Engineer: The target is cytochrome c from Burkholderiaceae: MNALSRLVRTLRQHGLPILLLACGAASARAQTIDNARALQNYTLNCMGCHSPTGAGVAGKIPPLRHALGYFMHLPQGREFAVRVPGASNSALDDSELAEVVNWLLISYNREELPADFRPYTAEEVARLRRPALAEVAQRRAHLVEMLHRQGITDVKPSY

The starting design is an 84-residue minibinder: SENLKKLAELRREYTALLRAQSRARLRAKIQKVSAANEGNGNGDDKMQQLYKVYKAEMRVLKAELRAAKQLFAEVREEIKAEEQ

Folding the sequences together gives this model.
């Protein structure tokens, strides 16, 4: 038995199964926030890059806290938030993504949100989420310029 | 060579499995933290506990990925030797 054949046998004994497709019927549900589920999904999908507080990493990962909420003043900002590769390409379905994004907006951006902020729905996420953005930093900087022209100047193009 | 291409494919599949298993372990631990803190949870205390759980799991995953990297490197050299 050659080296490759031994390795294949060893890996199969350690459970290299074909991942079964979990086909969940997506039913239309009320778009309320389950805080425990949103926190779990933030931890699983977002916290590794954006930190426990949503502060990001200076020079590398933009902040979510006291930052993302400003983008909700623009329709293009709502699209941006779900099209960044970390959101667009995540394993969360559209309902789960809407929930965690709404949770972080309300939890980390209460003061920055527009007074008439409407939470994302799964349907809005489905329309906006793809394709993932290629030039995230450039798109973000452009949106910051648009926000500055509207008088929203506390958000910076650099981070 | 065909065996080296198969090794590369297997490496990708195995590391994907390790990451999926890590994610499943992490999800289970997060669910236990959430259940244990229901009714008494402070948002900051719960987030700090979840961060500890996350860091511990990432440490385990890093060790598993490092071991896999070493294993596949060793097998790669064995295949090269067999094909010489």

How does it sit?

Analyst: Its two helices meet two main patches. Binder Leu10, Tyr14, Leu71, Phe72 and Val75 gather around target Leu7 and Leu11, while binder Arg23, Ile30, Met47, Tyr51 and their neighbours cover the target from Leu39 to Pro52. Every structure and outcome here is a computed prediction, unconfirmed by experiment.

Engineer: Binder Ser34, in the first helix, hydrogen-bonds to target Gln40. What does S34L do to affinity?

Analyst: It raises predicted affinity greatly, and this variant becomes the running best. Leucine gives up the hydrogen bond and rests against target Ala36 and Leu39, while binder Tyr54 loses contact with target Met47. Covering that nonpolar patch is probably worth more than a hydrogen bond that water can also supply.

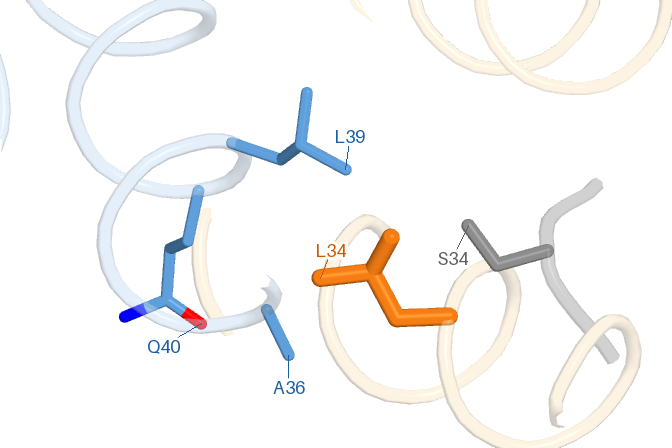
S34L beside target Ala36, Leu39 and Gln40, with the old side chain gray, the new one orange and target residues blue. Only one of the repeated predictions is pictured each time, with dashes for its possible hydrogen bonds; the discussion ignores those that don't recur across predictions.

Engineer: Binder Phe72, in the second helix, lies against target Leu7. Does F72M impair binding?

Analyst: No, predicted binding is left intact, and the running best is unchanged. Methionine reaches both target Leu7 and Leu11, so a flexible hydrophobic chain seems an adequate substitute for the ring.

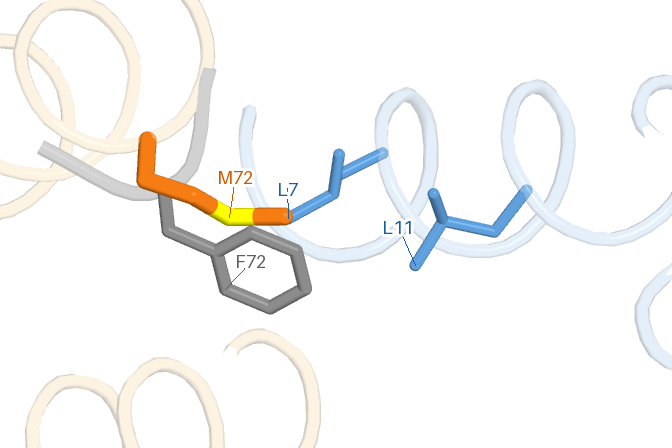
F72M with target Leu7 and Leu11.

Engineer: Binder Lys6, early in the first helix, touches target Leu4. Does K6T reduce binding?

Analyst: No, modelled binding holds, though the replacement is not kept. Threonine meets the same leucine, suggesting that this contact needs neither lysine's length nor its charge.

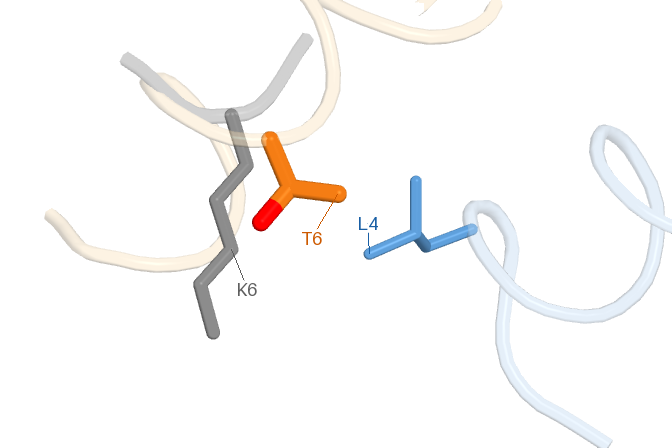
K6T beside target Leu4.

Engineer: Next door, the binder's own Leu7 grazes target Leu4 and Leu7. What does L7V do to affinity?

Analyst: Nothing meaningful in the prediction, so leucine stays. Valine settles against target Leu7, and binder Tyr14 picks up target His14. Either aliphatic side chain appears sufficient, and the added contacts bring no clear benefit.

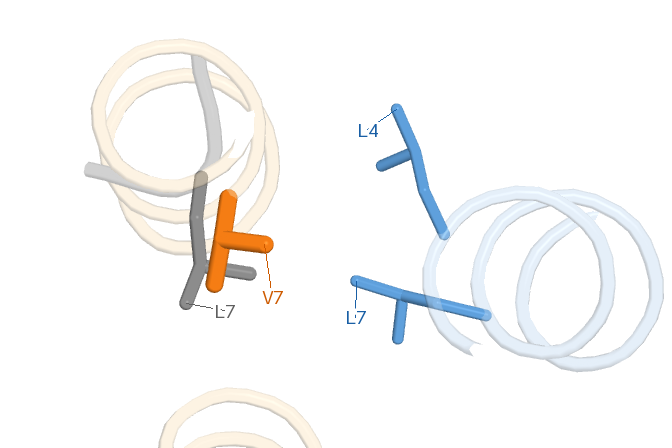
Binder replacement L7V with target Leu4 and Leu7.

Engineer: Binder Arg27, in the first helix, only brushes target Gln40, Asn41 and Leu44. Does R27H impair binding?

Analyst: Yes, predicted binding is impaired, and arginine is retained. Histidine lies against target Gln40 and forms hydrogen bonds with it, including one involving the backbone. Those contacts look favorable and do not explain the loss.

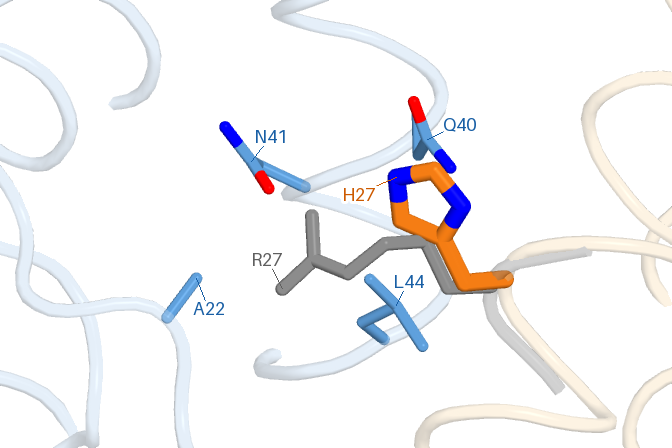
R27H near target Gln40, Asn41 and Leu44.

Engineer: Back at binder Phe72, which sits on target Leu7, does F72W reduce binding?

Analyst: No, computed binding holds, and the running best keeps phenylalanine. Like methionine, tryptophan spans target Leu7 and Leu11. The position seems to accept large hydrophobic side chains of quite different shapes.

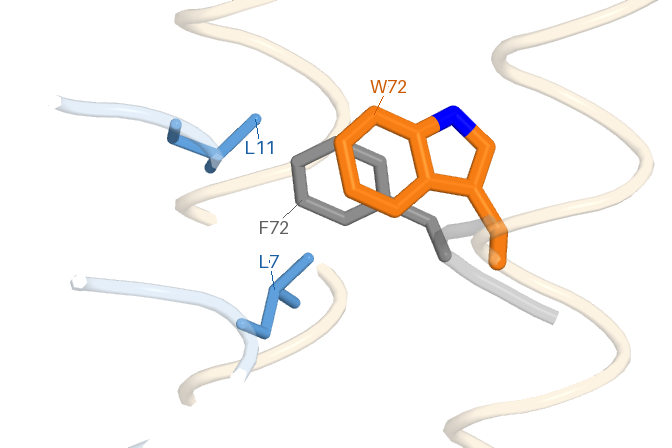
F72W with target Leu7 and Leu11.

Engineer: Binder Leu50, in the second helix, has only glancing contact with target Thr43 and Met47. What does L50N do to affinity?

Analyst: It lowers predicted affinity sharply, so the variant is dropped. No reliable bound arrangement emerges, leaving no new contacts to interpret. Asparagine is polar and less suited to helices, so leucine may support the binder's shape or exclude water despite touching the target so lightly.

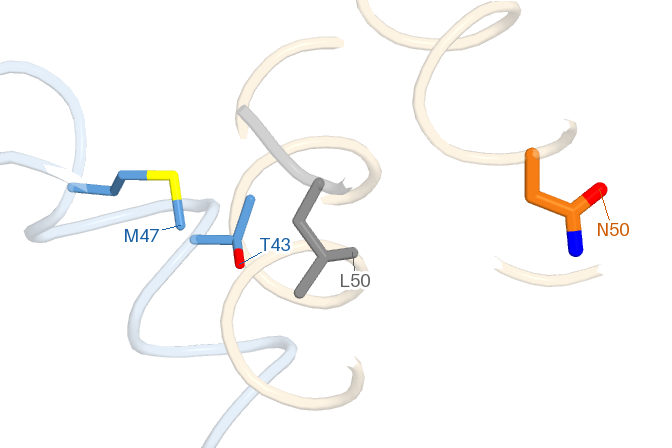
L50N, laid onto the earlier design's pose, with target Thr43 and Met47.

Engineer: Binder Arg23, in the first helix, leans on target Leu44 and hydrogen-bonds to target Asn45. Does R23T reduce binding?

Analyst: No, binding is predicted to hold, and the running best stands. Threonine makes no lasting target contact, but binder Arg27 now rests on target Leu44, which may compensate.

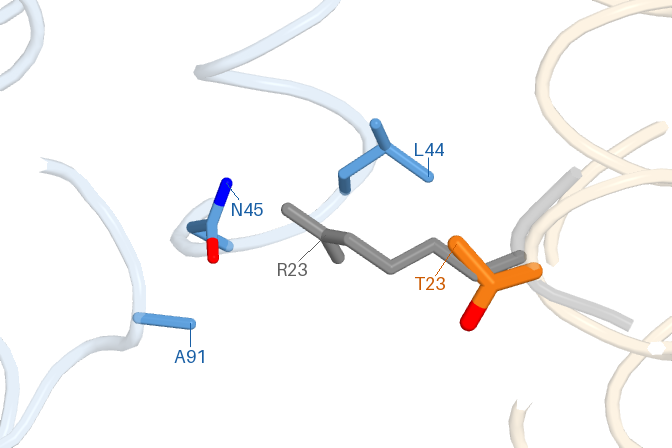
R23T with target Leu44, Asn45 and Ala91.

Engineer: Binder Tyr51, in the second helix, covers target Met47 and Pro52. Does Y51E impair binding?

Analyst: Yes, modelled binding is impaired, so tyrosine stays. Glutamate touches both residues too, but a charged carboxylate probably suits that nonpolar surface less well than a broad aromatic ring.

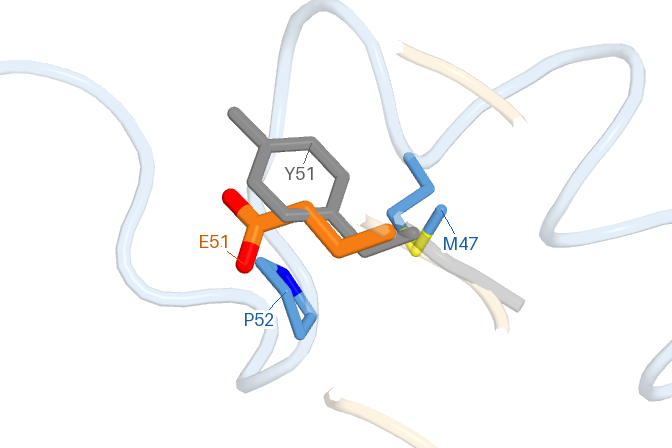
Y51E beside target Met47 and Pro52.

Engineer: Binder Leu34 sits against target Ala36 and Leu39. What does L34R do to affinity?

Analyst: It lowers expected affinity greatly, and leucine is kept. Arginine holds on to target Ala36 but loses target Leu39. With both small, polar serine and long, charged arginine faring much worse, this site appears to favor hydrophobic bulk.

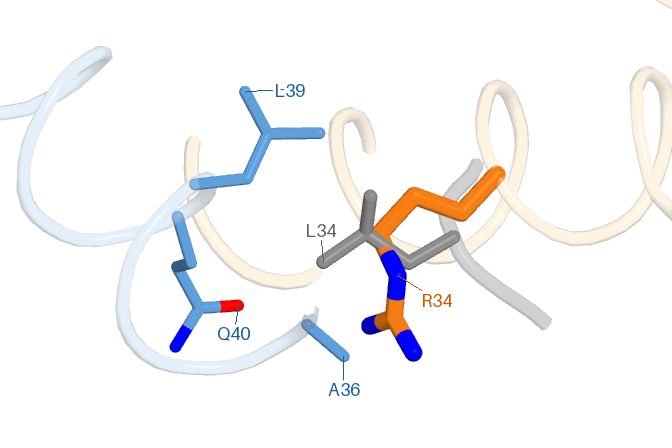
L34R with target Ala36, Leu39 and Gln40.

Engineer: Binder Glu38 and Gly41, in the loop, have no stable target contact, while binder Lys46, in the second helix, touches target Leu39. Do E38A, G41K and K46V together impair binding?

Analyst: No, they improve predicted binding, and all three enter the running best. Binder Ala38 skims target Gln31, Thr32 and Ile33, binder Lys41 finds no steady partner, and binder Val46 and Leu34 both meet target Ile33. Binder Tyr54 gains target Thr43 and Met47, while the binder's Met47 loses target Leu39. A hydrophobic cluster around target Ile33 may explain the gain, but no single replacement can take the credit.

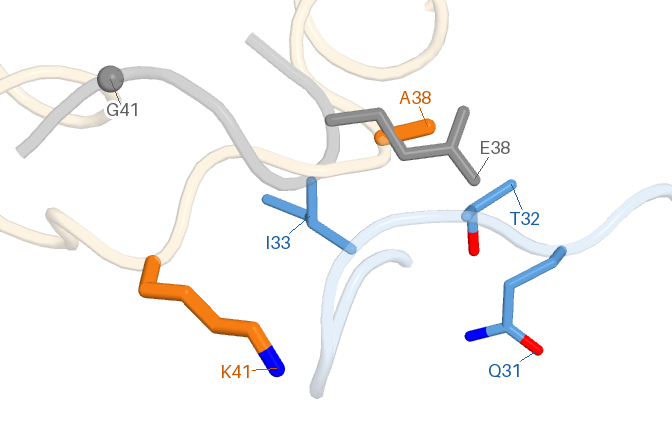
E38A and G41K with target Gln31, Thr32 and Ile33.

Engineer: Binder Tyr51 still lies over target Met47 and Pro52. Does Y51V reduce binding?

Analyst: Yes, the predicted reduction is large, and tyrosine remains. Valine keeps both partners, but binder Leu34 and Val46 lose target Ile33, and binder Leu34 also loses target Leu39. New contacts from binder Arg27 to target Leu44 and binder Leu50 to target Leu39 do not make up for it. Taken with glutamate, this suggests that the ring's size and shape matter, beyond hydrophobicity alone.

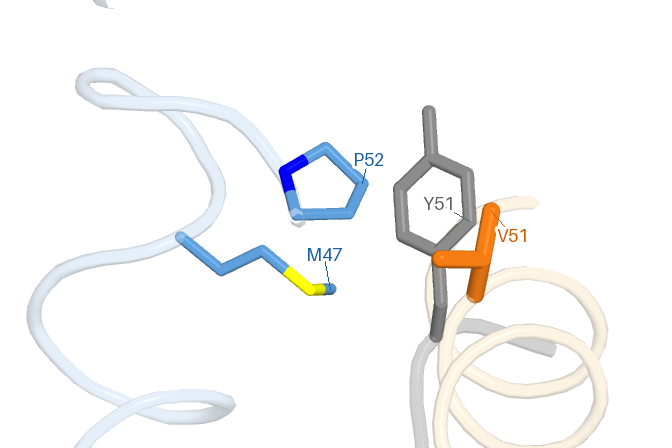
Y51V beside target Met47 and Pro52.

Engineer: In the binder's first helix, Tyr14 touches target Leu11, and binder Arg23 and Leu26 touch target Leu44. That arginine also hydrogen-bonds to target Asn45 and the target Leu44 backbone. What do Y14F, R23V and L26R together do to affinity?

Analyst: They lower computed affinity, and none is carried forward. Binder Phe14 keeps target Leu11, but binder Val23 and Arg26 scarcely reach target Leu44, and the hydrogen bonds disappear. Binder Arg27 gains target Leu44, the two chains' Met47 residues meet, and binder Tyr54 loses target Thr43. Looser packing around target Leu44 is a possible cause. The replacements are not tested separately, though, and threonine was tolerated at binder position 23 earlier.

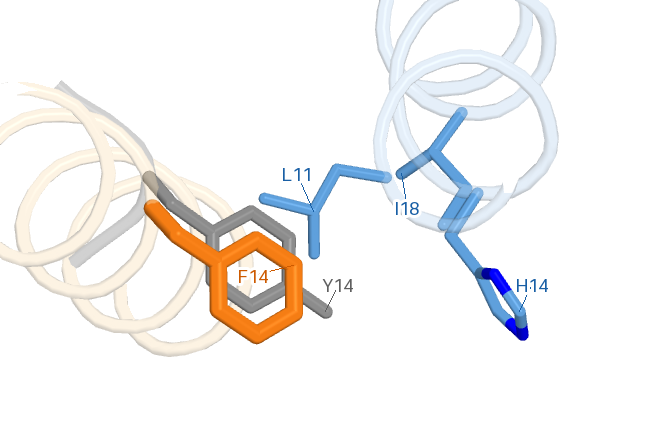
Y14F with target Leu11, His14 and Ile18.

Engineer: Binder Asn40, in the loop, lightly touches target Ile33. Does N40I impair binding?

Analyst: Yes, predicted binding suffers, so asparagine stays. Isoleucine finds no consistent target contact, and binder Leu34 and Val46 both lose target Ile33. Asparagine may allow a loop shape that the branched isoleucine disfavors.

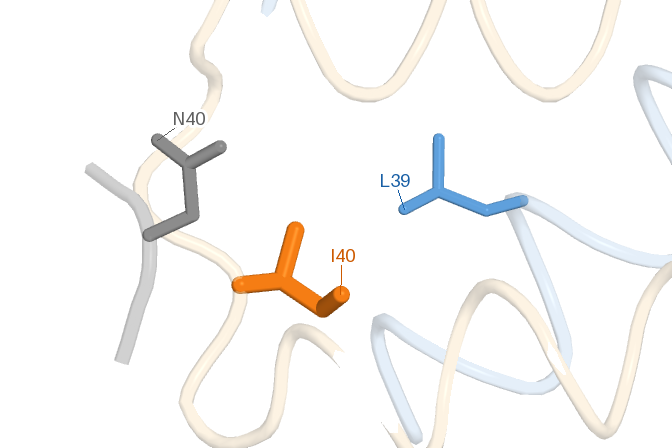
N40I near target Leu39, with the old binder laid onto the new pose.

Engineer: Binder Gly43, at the start of the second helix, has no regular partner on the target. Does G43L reduce binding?

Analyst: No, it increases modelled binding and joins the running best. Leucine rests against target Trp103, and binder Asp44 gains a salt bridge to target Arg65. Covering the aromatic surface probably helps, and replacing glycine may also steady the helix.

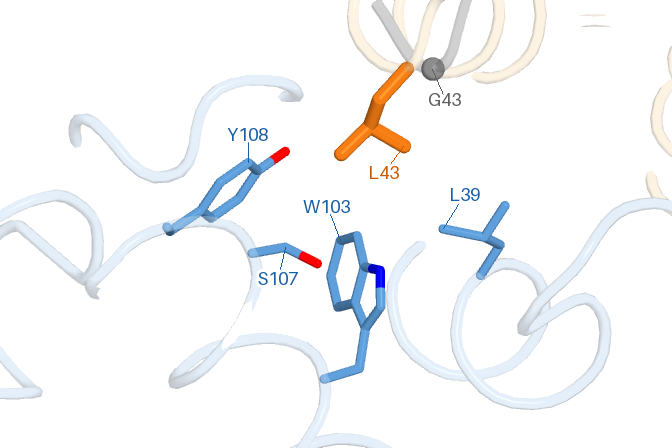
G43L with target Leu39, Trp103, Ser107 and Tyr108.

Engineer: Which design is best overall?

Analyst: The one carrying S34L, E38A, G41K, G43L and K46V. It is predicted to bind far better than the start, with a confidently modelled interface: SENLKKLAELRREYTALLRAQSRARLRAKIQKVLAANAGNKNLDDVMQQLYKVYKAEMRVLKAELRAAKQLFAEVREEIKAEEQ

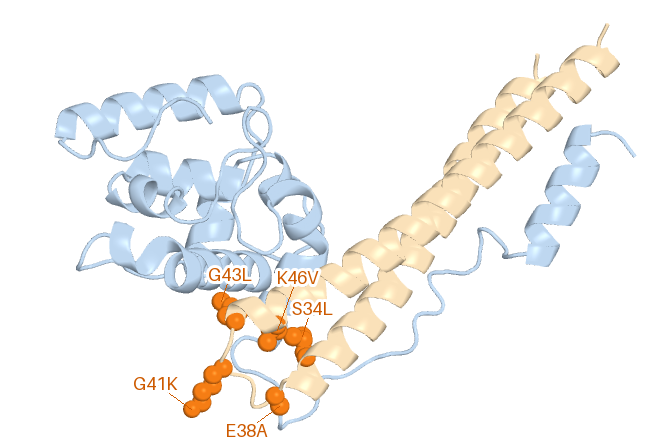
The whole final complex, with the target pale blue, the binder pale orange and side chains that differ from the start as orange spheres.

Engineer: What does this target want from a binder?

Analyst: The predictions favor nonpolar coverage of the target from Ile33 to Pro52, extended to its Trp103. On the binder, that means leucine at 34 and 43, tyrosine's ring at 51, and leucine at 50 despite its sparse contacts. They also favor binder Ala38, Lys41 and Val46 as a set, with Asn40 and Arg27 retained.

The binder positions tested singly against the target's N-terminal helix are more forgiving: 6 takes lysine or threonine, 7 leucine or valine, and 72 several large hydrophobic side chains. Elsewhere on the binder, the predictions argue against polar or charged residues at 34, asparagine at 50, a small or acidic residue at 51, isoleucine at 40, histidine at 27, and the combination of Y14F, R23V and L26R.